# Mutating an antibody Fv against an NTF2-related export protein

The target was an NTF2-related export protein from Pentapetalae, or possibly one domain of it.

Target sequence: MGLGEWGKRGRGREEMEEQVEGLGRAFVDHYYYLFDNDRSSLPSLYHSTSMLTFEGHKVQGVDEISQKLNLLPFDQCQHVISTIDSQPSSFTGGIMVFVSGSLKLPGEEHQLRFSQMFHLVPSSEGSFFVQNDIFRLNYG

Starting Fv, numbered sequentially along each chain: VH: EVQLQQSGPELVKPGASVKMSCKASGYTFTKYLMHWNKQSHGKSLEWIGYIKPATDATGYNHKFKGKATLTVDKSSSTAYMDVRTLTSEDSAVYYCGRWSSSGLDYWGQGTTLTVSS VL: DVLMTQTPLSLPVSLGDQASISCRSSQTPLLRWLSNLLEWYLQKPGQSPKLLIYKVSNRASGVPDRFSGSGSGTDFTLKISRVEAEDLGVYYCFQGAAPQSTFGGGTKLEIK

In silico complex, binder last:
């Protein structure tokens, strides 16, 4: 059940754009809820072909991604989302999601700014997984 | 031993506010979310929202946004819920619950709120 | 909003029977992890709810192995292999994906 199949219904472009925006927002809400509160559940969102780039350092596959995420010094962090942009990726039937916001850490007065890009791709069973993930802290 | 001890029953008039408490013991308060749930007499549970003690972040069921306010006092390991502009529909038992990746594994005993004209 | 529909609303049993309770989500599982955050709770009369099952099929600490959870997508089931008197009460399913967390309407397990 890729976006290509869904985008062929009804009024076409406007309906597909609304579905893509809705899915992107739902993904962002749940991704960061898990990151901030149940980070050990995040690896299940990825695939063996997935790649994460964190501040320029690349890892691939669920095991390496899991290890990277669990070692991040973001215990008890809170993402505060400012913007979400979502686009269909018609070649893959997926969704590109670009996020900007800030990261609040316990005991820190200043929040860190960040940007993150996700490429969500449909599985053979029709649900989406994270194929690509790029995270950057935005230094001032 | 993990325990969540909630404040005692409340009988209040319509239009008032009430603030109830949930005191946690037996674990590191800032490592878990605290969730709140409502159960009107003879009815299903309704999820109200959560608070993250480490950061004061909250998330609410839209039905309760503006109605319930969740706060914590980290020094006393206590979560609070303030329910405002009370009506008879707010009469219920209110539960706090500790959340982890294994669900709401410990619940308070409940606080009964009766709103009577 | 996600709607969780439980069936049946009331399930009369004899002690020692098998029991099966269904929970259906109104939301299509477009995101893999939504279907994985399903929990089951038992509320005995006069008591707070207690967690039985988390993440579809994992029994919580201290829960007897006569309880089992299963399901995927939008359809989930709680089974009790041999009902005992302490199993009577109201069972709730719960979609744990905050901020859209939602309880089902409940299923009362009671003696015939």
């Amino acid at each position: 059940m890729g976006l290509g199949e869904w985008g062929k219904r009804g009024r076409g472009r406007e309906e597909m754009e609304e579905q893509v925006e809705g899915l992107g927002r739902a993904f962002v809400d749940h991704y960061y809820y898990l990151f901030d509160n149940d980070r050990s559940s995040l690896p299940s969102l990825y695939h063996s072909t997935s790649m994460l780039t964190f501040e320029g350092h690349k890892v691939q596959g669920v095991d390496e991604i899991s290890q990277k995420l669990n070692l991040l010094p973001f215990d008890q962090c809170q993402h505060v989302i400012s913007t979400i942009d979502s686009q269909p990726s018609s070649f893959t039937g997926g969704i590109m999601v670009f996020v900007s916001g800030s990261l609040k850490l316990p005991g820190e007065e200043h929040q860190l700014r960040f940007s993150q890009m996700f490429h969500l791709v449909p599985s053979s069973e029709g649900s989406f997984f994270v194929q690509n993930d790029i995270f950057r802290l935005n230094y001032g | 031993e993990v325990q969540l001890q909630q404040s005692g029953p409340e009988l209040v008039k319509p239009g008032a506010s009430v603030k109830m408490s949930c005191k946690a013991s037996g674990y590191t308060f800032t490592k878990y979310l605290m969730h709140w749930n409502k159960q009107s007499h003879g009815k299903s549970l309704e999820w109200i929202g959560y608070i993250k003690p480490a950061t004061d972040a909250t998330g609410y069921n839209h039905k309760f946004k503006g109605k319930a306010t969740l706060t914590v006092d980290k020094s006393s390991s206590t979560a609070y819920m303030d329910v405002r502009t009370l009506t008879s529909e707010d009469s219920a038992v209110y539960y706090c619950g500790r959340w982890s990746s294994s669900g709401l594994d410990y619940w308070g005993q409940g606080t009964t709120l009766t709103v009577s004209s | 909003d996600v709607l969780m529909t439980q069936t049946p609303l009331s399930l009369p049993v004899s002690l020692g029977d098998q029991a099966s309770i269904s929970c259906r989500s109104s939301q299509t599982p477009l995101l893999r992890w939504l279907s994985n955050l399903l929990e089951w709770y038992l509320q005995k009369p006069g008591q707070s709810p207690k967690l039985l099952i988390y993440k579809v099929s994992n029994r919580a600490s201290g829960v007897p192995d006569r309880f089992s959870g299963s399901g995927s997508g939008t359809d989930f089931t709680l089974k009790i292999s041999r009902v005992e008197a302490e199993d009577l009460g109201v069972y709730y399913c719960f979609q744990g994906a905050a901020p859209q967390s939602t309880f089902g309407g409940g299923t009362k397990l009671e003696i015939k």

All structures and binding outcomes here were predicted by a computer model, not measured.

## Round 1: heavy-chain L33->V

Heavy-chain L33, in CDR-H1, rested against target Y33 and N37 before being shortened to valine. By the model, the mutant was far less likely to bind. It could not be placed reliably on the target, perhaps because valine, which branches next to the backbone, lacked leucine's reach.

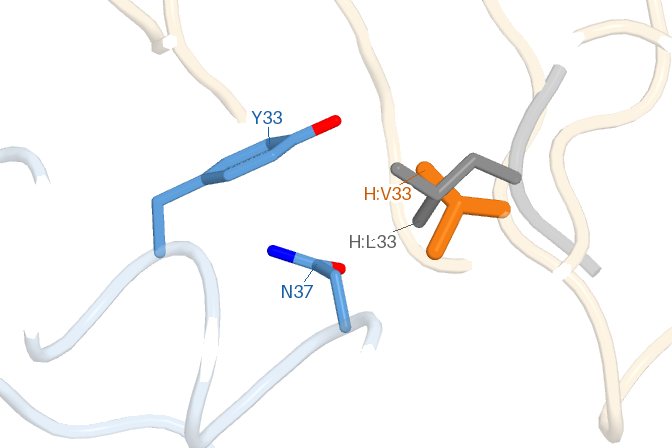
Heavy-chain L33->V beside target Y33 and N37, with the old side chain gray, the new one orange and target residues blue. Dashes in these pictures mark polar contacts in a single prediction; the description keeps to bonds found in a majority of the models.

## Round 2: heavy-chain K52->Q

Glutamine replaced heavy-chain K52 in CDR-H2. The lysine had hydrogen-bonded to target N37 and the backbone of target D36 and C77, while lying against target Q76. Predicted binding became much less likely, and no dependable complex emerged. Lysine's charged tip can donate hydrogen bonds in several directions, an arrangement that a shorter, neutral amide probably could not reproduce.

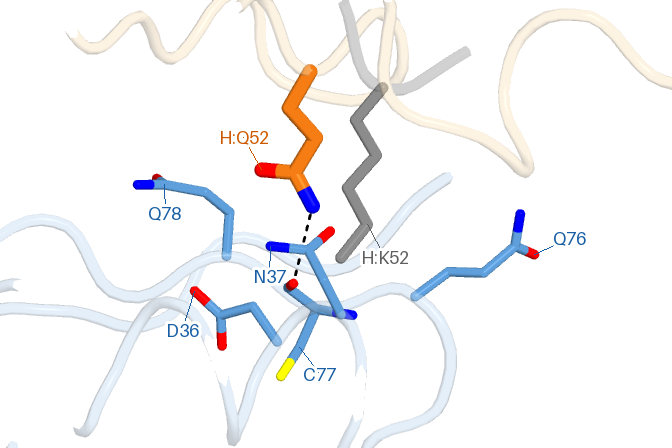
Heavy-chain K52->Q with target D36, N37, Q76, C77 and Q78.

## Round 3: heavy-chain L33->G

This mutation removed the heavy-chain L33 side chain that met target Y33 and N37. The model judged the result far less likely to bind and left its placement uncertain. Glycine offers no side chain for packing and loosens the backbone, and either could have contributed.

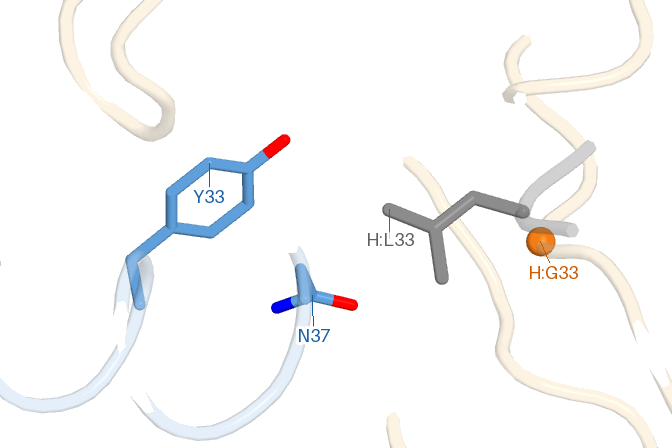
Heavy-chain L33->G beside target Y33 and N37.

## Round 4: heavy-chain Y50->L / light-chain L31->Y

Heavy-chain Y50 in CDR-H2, which lay against target Y33, became leucine. Light-chain L31 in CDR-L1, which touched target L23, A26 and F27, became tyrosine. Together they made binding much less likely in the model, with no trustworthy structure to inspect. Lost aromatic packing and crowding by the new tyrosine were both plausible, but their effects could not be separated.

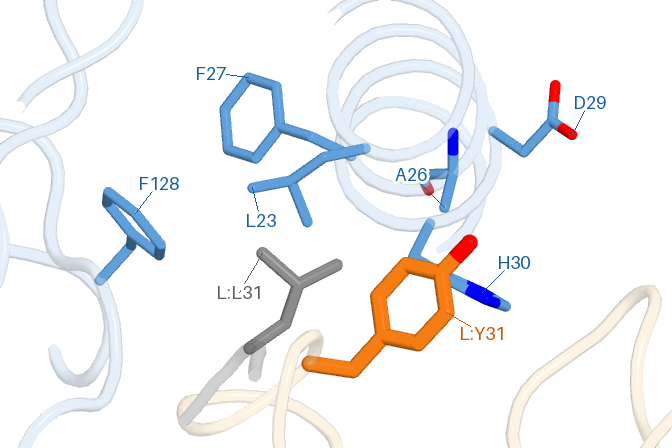
An overlay of light-chain L31->Y near target L23, A26, F27 and H30.

## Round 5: heavy-chain Y50->L / light-chain R32->T

The same replacement of heavy-chain Y50, next to target Y33, was paired with threonine at light-chain R32. That CDR-L1 arginine had only grazed target S44, Y46 and S127 to F129. This pair was also predicted to be far less likely to bind, and it found no reliable position. The shared Y50->L mutation was a natural suspect, although it was never tested alone.

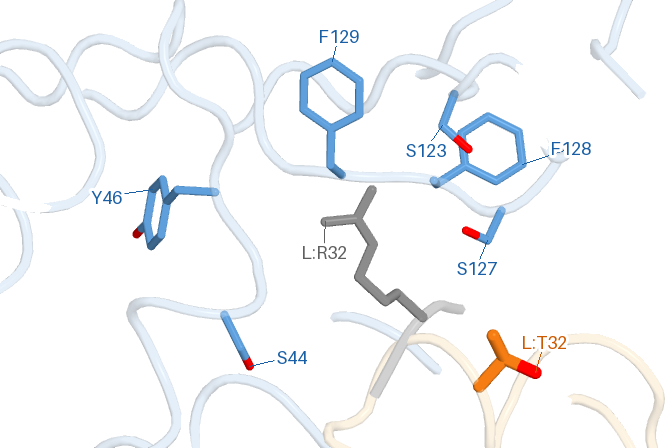
An overlay of light-chain R32->T near target S44, Y46, S127, F128 and F129.

## Round 6: light-chain G96->P / P99->S

Both mutations fell in CDR-L3. Light-chain G96 had brushed target Y33, and light-chain P99 had no consistent partner. The model found this variant far more likely to bind, and it replaced the starting Fv as the parent sequence.

The new residues made only faint contact, P96 with target Y33 and S99 with target D29. Elsewhere in the light chain, A98 gained packing against target D29 and L30 against target F128, while L31 lost target F27. Proline restricts the backbone, so relocating it may have shaped the loop to suit the target helix. Neither mutation could be credited alone.

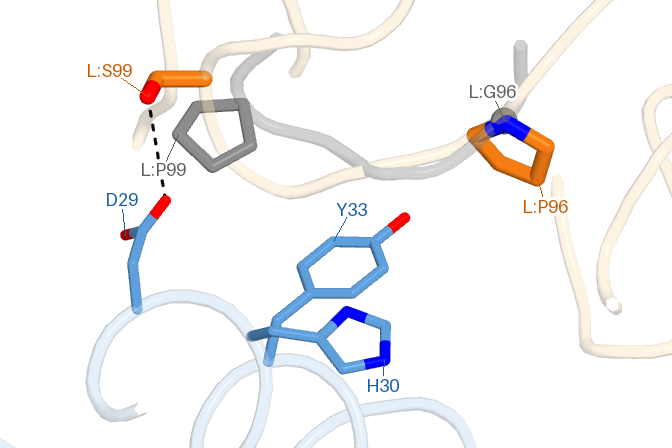
Light-chain G96->P / P99->S with target D29, H30 and Y33.

## Round 7: heavy-chain L33->Q

In the new parent sequence, heavy-chain L33 still leaned on target Y33 and N37, and it was changed to glutamine. The modelled likelihood of binding fell sharply. Glutamine hydrogen-bonded to target N37 but gave up leucine's packing, and heavy-chain A54 lost target Q76. A polar bond apparently did not repay the loss of a snug nonpolar fit.

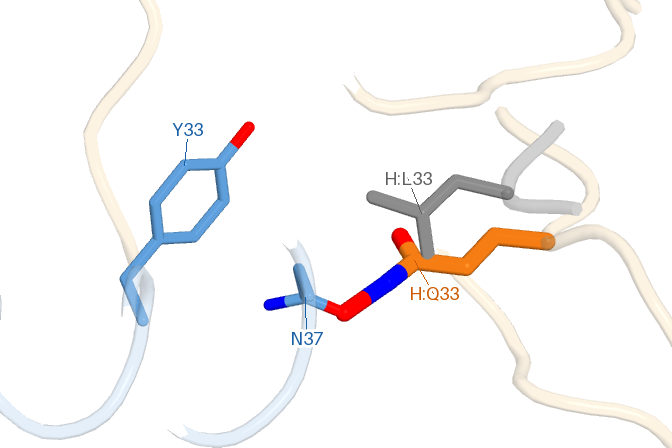
Heavy-chain L33->Q beside target Y33 and N37.

## Round 8: heavy-chain A54->G / light-chain L34->Y

Glycine replaced heavy-chain A54, a CDR-H2 contact for target Q76, and tyrosine replaced light-chain L34, a CDR-L1 contact for target H30. The double mutant was much less likely to bind than the parent sequence, according to the model. Tyrosine still met target H30, whereas glycine held no lasting contact. Losing the alanine methyl may have mattered, though a cost from the bulkier tyrosine could not be excluded.

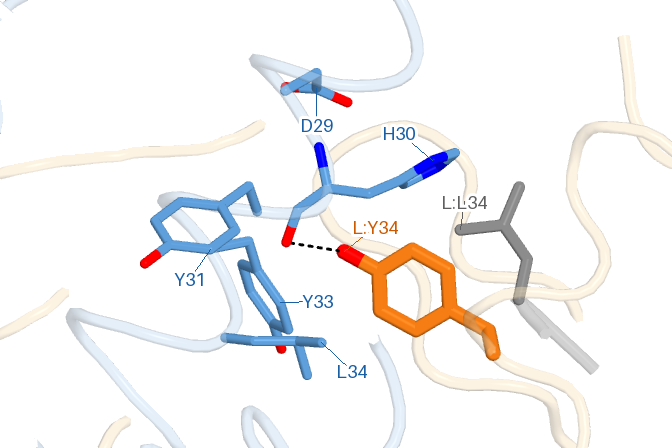
Light-chain L34->Y with target D29, H30, Y31, Y33 and L34.

## Round 9: light-chain A98->V

Light-chain A98 in CDR-L3 sat against target D29 and Y33 and was enlarged to valine. Binding was predicted to be less likely. Valine kept both partners, and light-chain L31 gained contact with target A26, so the contacts did not explain the decline. Branching so near the backbone may have strained the loop.

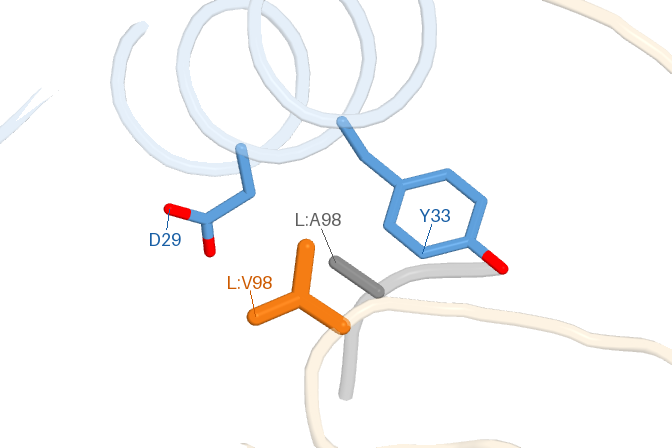
Light-chain A98->V beside target D29 and Y33.

## Round 10: heavy-chain L33->T

Threonine took the place of heavy-chain L33, the neighbor of target Y33 and N37. The model rated this mutant far less likely to bind.

Threonine only skimmed target N37. Hydrogen bonds disappeared between heavy-chain K52 and target N37, and between light-chain L30 and target F128. New contacts, from heavy-chain K31 to target Q76 and from heavy-chain A54 and T55 to target P106, did not compensate. Taken with valine, glycine and glutamine, this suggested that the site needed both leucine's length and its nonpolar character.

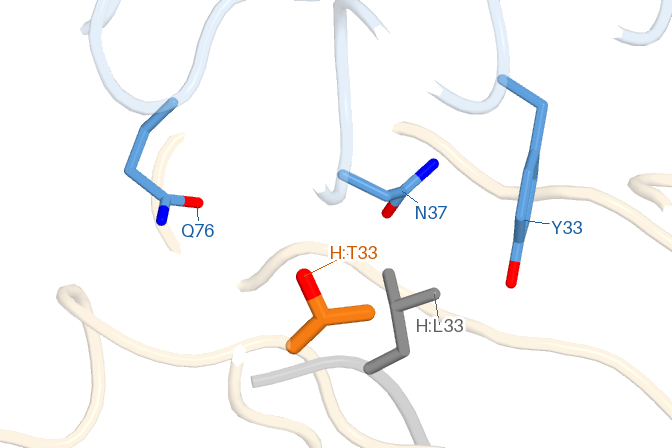
Heavy-chain L33->T with target Y33, N37 and Q76.

## Round 11: light-chain L34->P

Light-chain L34, which rested on target H30, was mutated to proline. The variant was more likely to bind by the model, and the proline joined the parent sequence.

Proline itself made no stable contact, and the backbone hydrogen bond between light-chain L30 and target F128 was lost. However, target Y33 gained a hydrogen bond from heavy-chain H35 and packing from light-chain L37, while heavy-chain T55 reached target P106. The benefit was probably indirect, with a reshaped CDR-L1 letting the Fv settle differently.

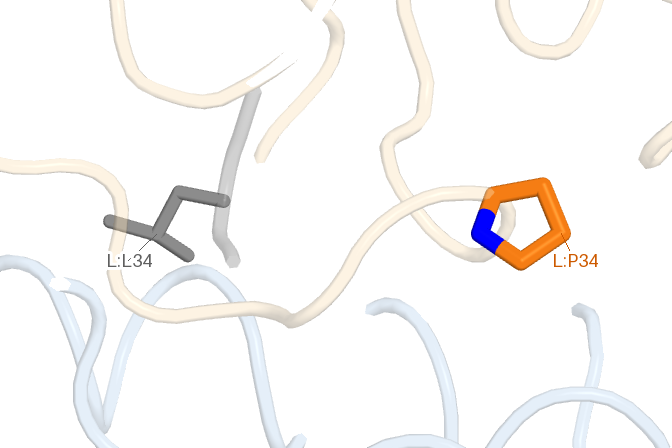
An overlay of light-chain L34->P, with no target residue near enough to draw.

## Round 12: light-chain L31->I / R32->K

Two conservative mutations were made in CDR-L1, where light-chain L31 now only brushed target F128 and light-chain R32 grazed target S127. The predicted chance of binding was essentially unchanged, so the parent sequence stayed. Isoleucine had no regular partner, and lysine lightly touched target S127 and F128. Both positions seemed peripheral enough to tolerate similar side chains.

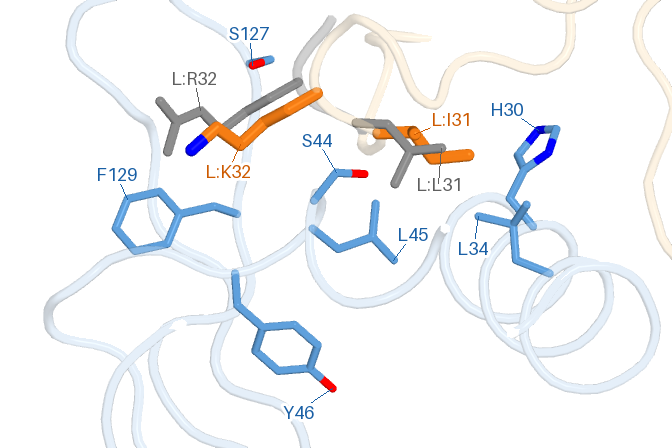
Light-chain L31->I / R32->K with target H30, L45, Y46, S127 and F129.

## Round 13: light-chain K55->N

Light-chain K55 in CDR-L2 formed a salt bridge with target D38 and a hydrogen bond with target S41. Changing it to asparagine left the Fv less likely to bind in the model. Both interactions vanished, presumably because asparagine had neither the positive charge to complement the aspartate nor the length to span the gap.

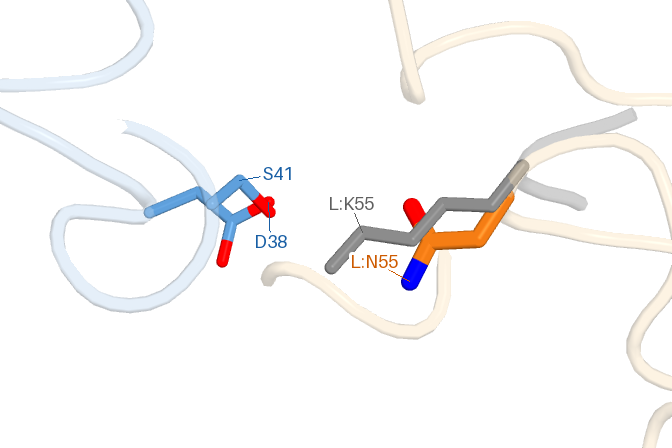
Light-chain K55->N beside target D38 and S41.

## Round 14: heavy-chain A57->G

Heavy-chain A57 in CDR-H2, which pressed against target Q78, was trimmed to glycine. The model made this variant more likely to bind, and the mutation was carried forward. Glycine had only glancing contact with target Q78 and K104, so direct contacts did not account for the gain. Removing the methyl may have eased a tight fit or allowed a more comfortable turn in the loop.

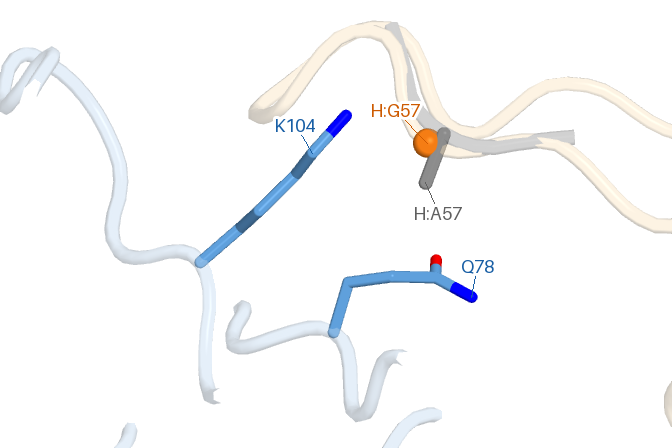
Heavy-chain A57->G beside target Q78 and K104.

## Round 15: light-chain P34->V

In the updated parent sequence, light-chain P34 lay against target L45. With valine there, modelled binding became less likely. Valine contacted target H30 instead, and light-chain L30 met target L23 and recovered its backbone hydrogen bond to target F128. Meanwhile, light-chain A98 lost its backbone-to-backbone bond with target D29. The Fv may have shifted toward CDR-L1 contacts at the expense of a more useful CDR-L3 grip.

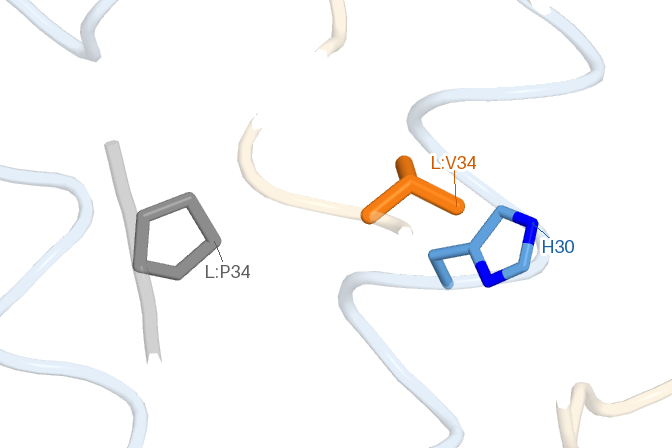
An overlay of light-chain P34->V beside target H30.

## Round 16: light-chain R32->Y

Tyrosine replaced light-chain R32, which by then rested against target S127. The model considered the mutant about as likely to bind as the parent sequence, and it was not adopted. Tyrosine made only slight contact with target S127, while light-chain Q27 picked up target A26. Positive charge appeared dispensable at this position.

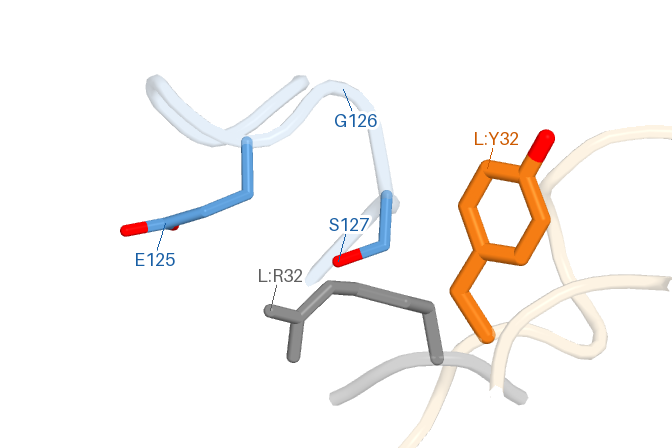
Light-chain R32->Y with target E125, G126 and S127.

## Round 17: light-chain P34->L / A98->N

Light-chain P34, next to target L45, reverted to leucine. Light-chain A98, which touched target D29 and Y33 and hydrogen-bonded to D29 through its backbone, became asparagine. The computed likelihood of binding hardly moved, and the parent sequence was retained.

Leucine returned to target H30, and light-chain L30 gained target L23 and the backbone bond to target F128. Asparagine kept alanine's packing but lost its hydrogen bonds. Gains and losses may have balanced, although the pairing hid each mutation's own effect.

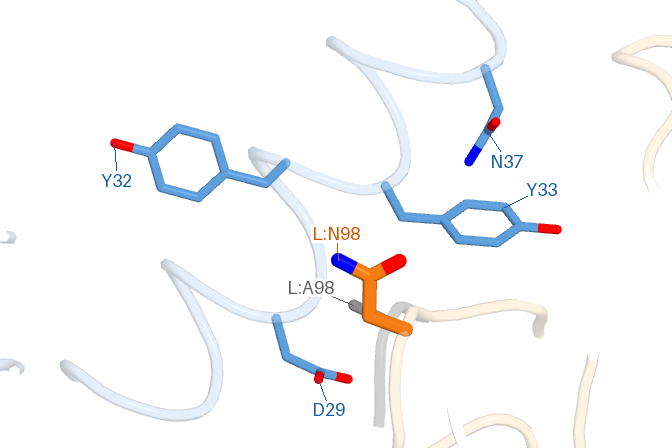
Light-chain A98->N with target D29, Y32, Y33 and N37.

## The resulting Fv: heavy-chain A57->G / light-chain L34->P / G96->P / P99->S

The best design was the parent sequence established in round 14. It was predicted to be far more likely to bind than the starting Fv, and its interface was modelled with confidence.

Final sequence: VH: EVQLQQSGPELVKPGASVKMSCKASGYTFTKYLMHWNKQSHGKSLEWIGYIKPATDGTGYNHKFKGKATLTVDKSSSTAYMDVRTLTSEDSAVYYCGRWSSSGLDYWGQGTTLTVSS VL: DVLMTQTPLSLPVSLGDQASISCRSSQTPLLRWPSNLLEWYLQKPGQSPKLLIYKVSNRASGVPDRFSGSGSGTDFTLKISRVEAEDLGVYYCFQPAASQSTFGGGTKLEIK

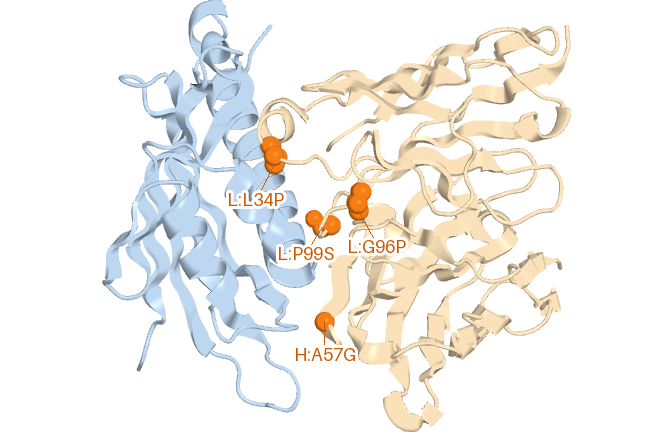
The whole final complex, with the target pale blue, the Fv pale orange and the side chains that differ from the start as orange spheres.

## What this target wanted from a binder

The predictions favored a close fit around target Y33 and N37. Heavy-chain L33, Y50 and W99 and light-chain L37, P96 and A98 surrounded the tyrosine, and heavy-chain H35 hydrogen-bonded to it. Heavy-chain position 33 strongly preferred leucine over every smaller or polar replacement tried. An aromatic ring at heavy-chain 50 and alanine at heavy-chain 54 also looked worth keeping, though that evidence came only from paired mutations.

Long, positively charged side chains were favored at two sites: heavy-chain K52, facing target N37 and the D36 and C77 backbone, and light-chain K55, facing target D38 and S41. Neutral amides lowered predicted binding at both.

The predicted gains seemed to come from loop shape. The model preferred light-chain P96 and S99 together, in a loop where A98, S99 and Q100 ultimately hydrogen-bonded to target D29. It also favored glycine at heavy-chain 57 and proline at light-chain 34, although leucine there did about as well when paired with light-chain N98. Light-chain 32 accepted tyrosine, or lysine alongside I31, without benefit. The predictions argued against shrinking heavy-chain L33 or making it polar, neutralizing either lysine, and placing valine at light-chain 34 or 98.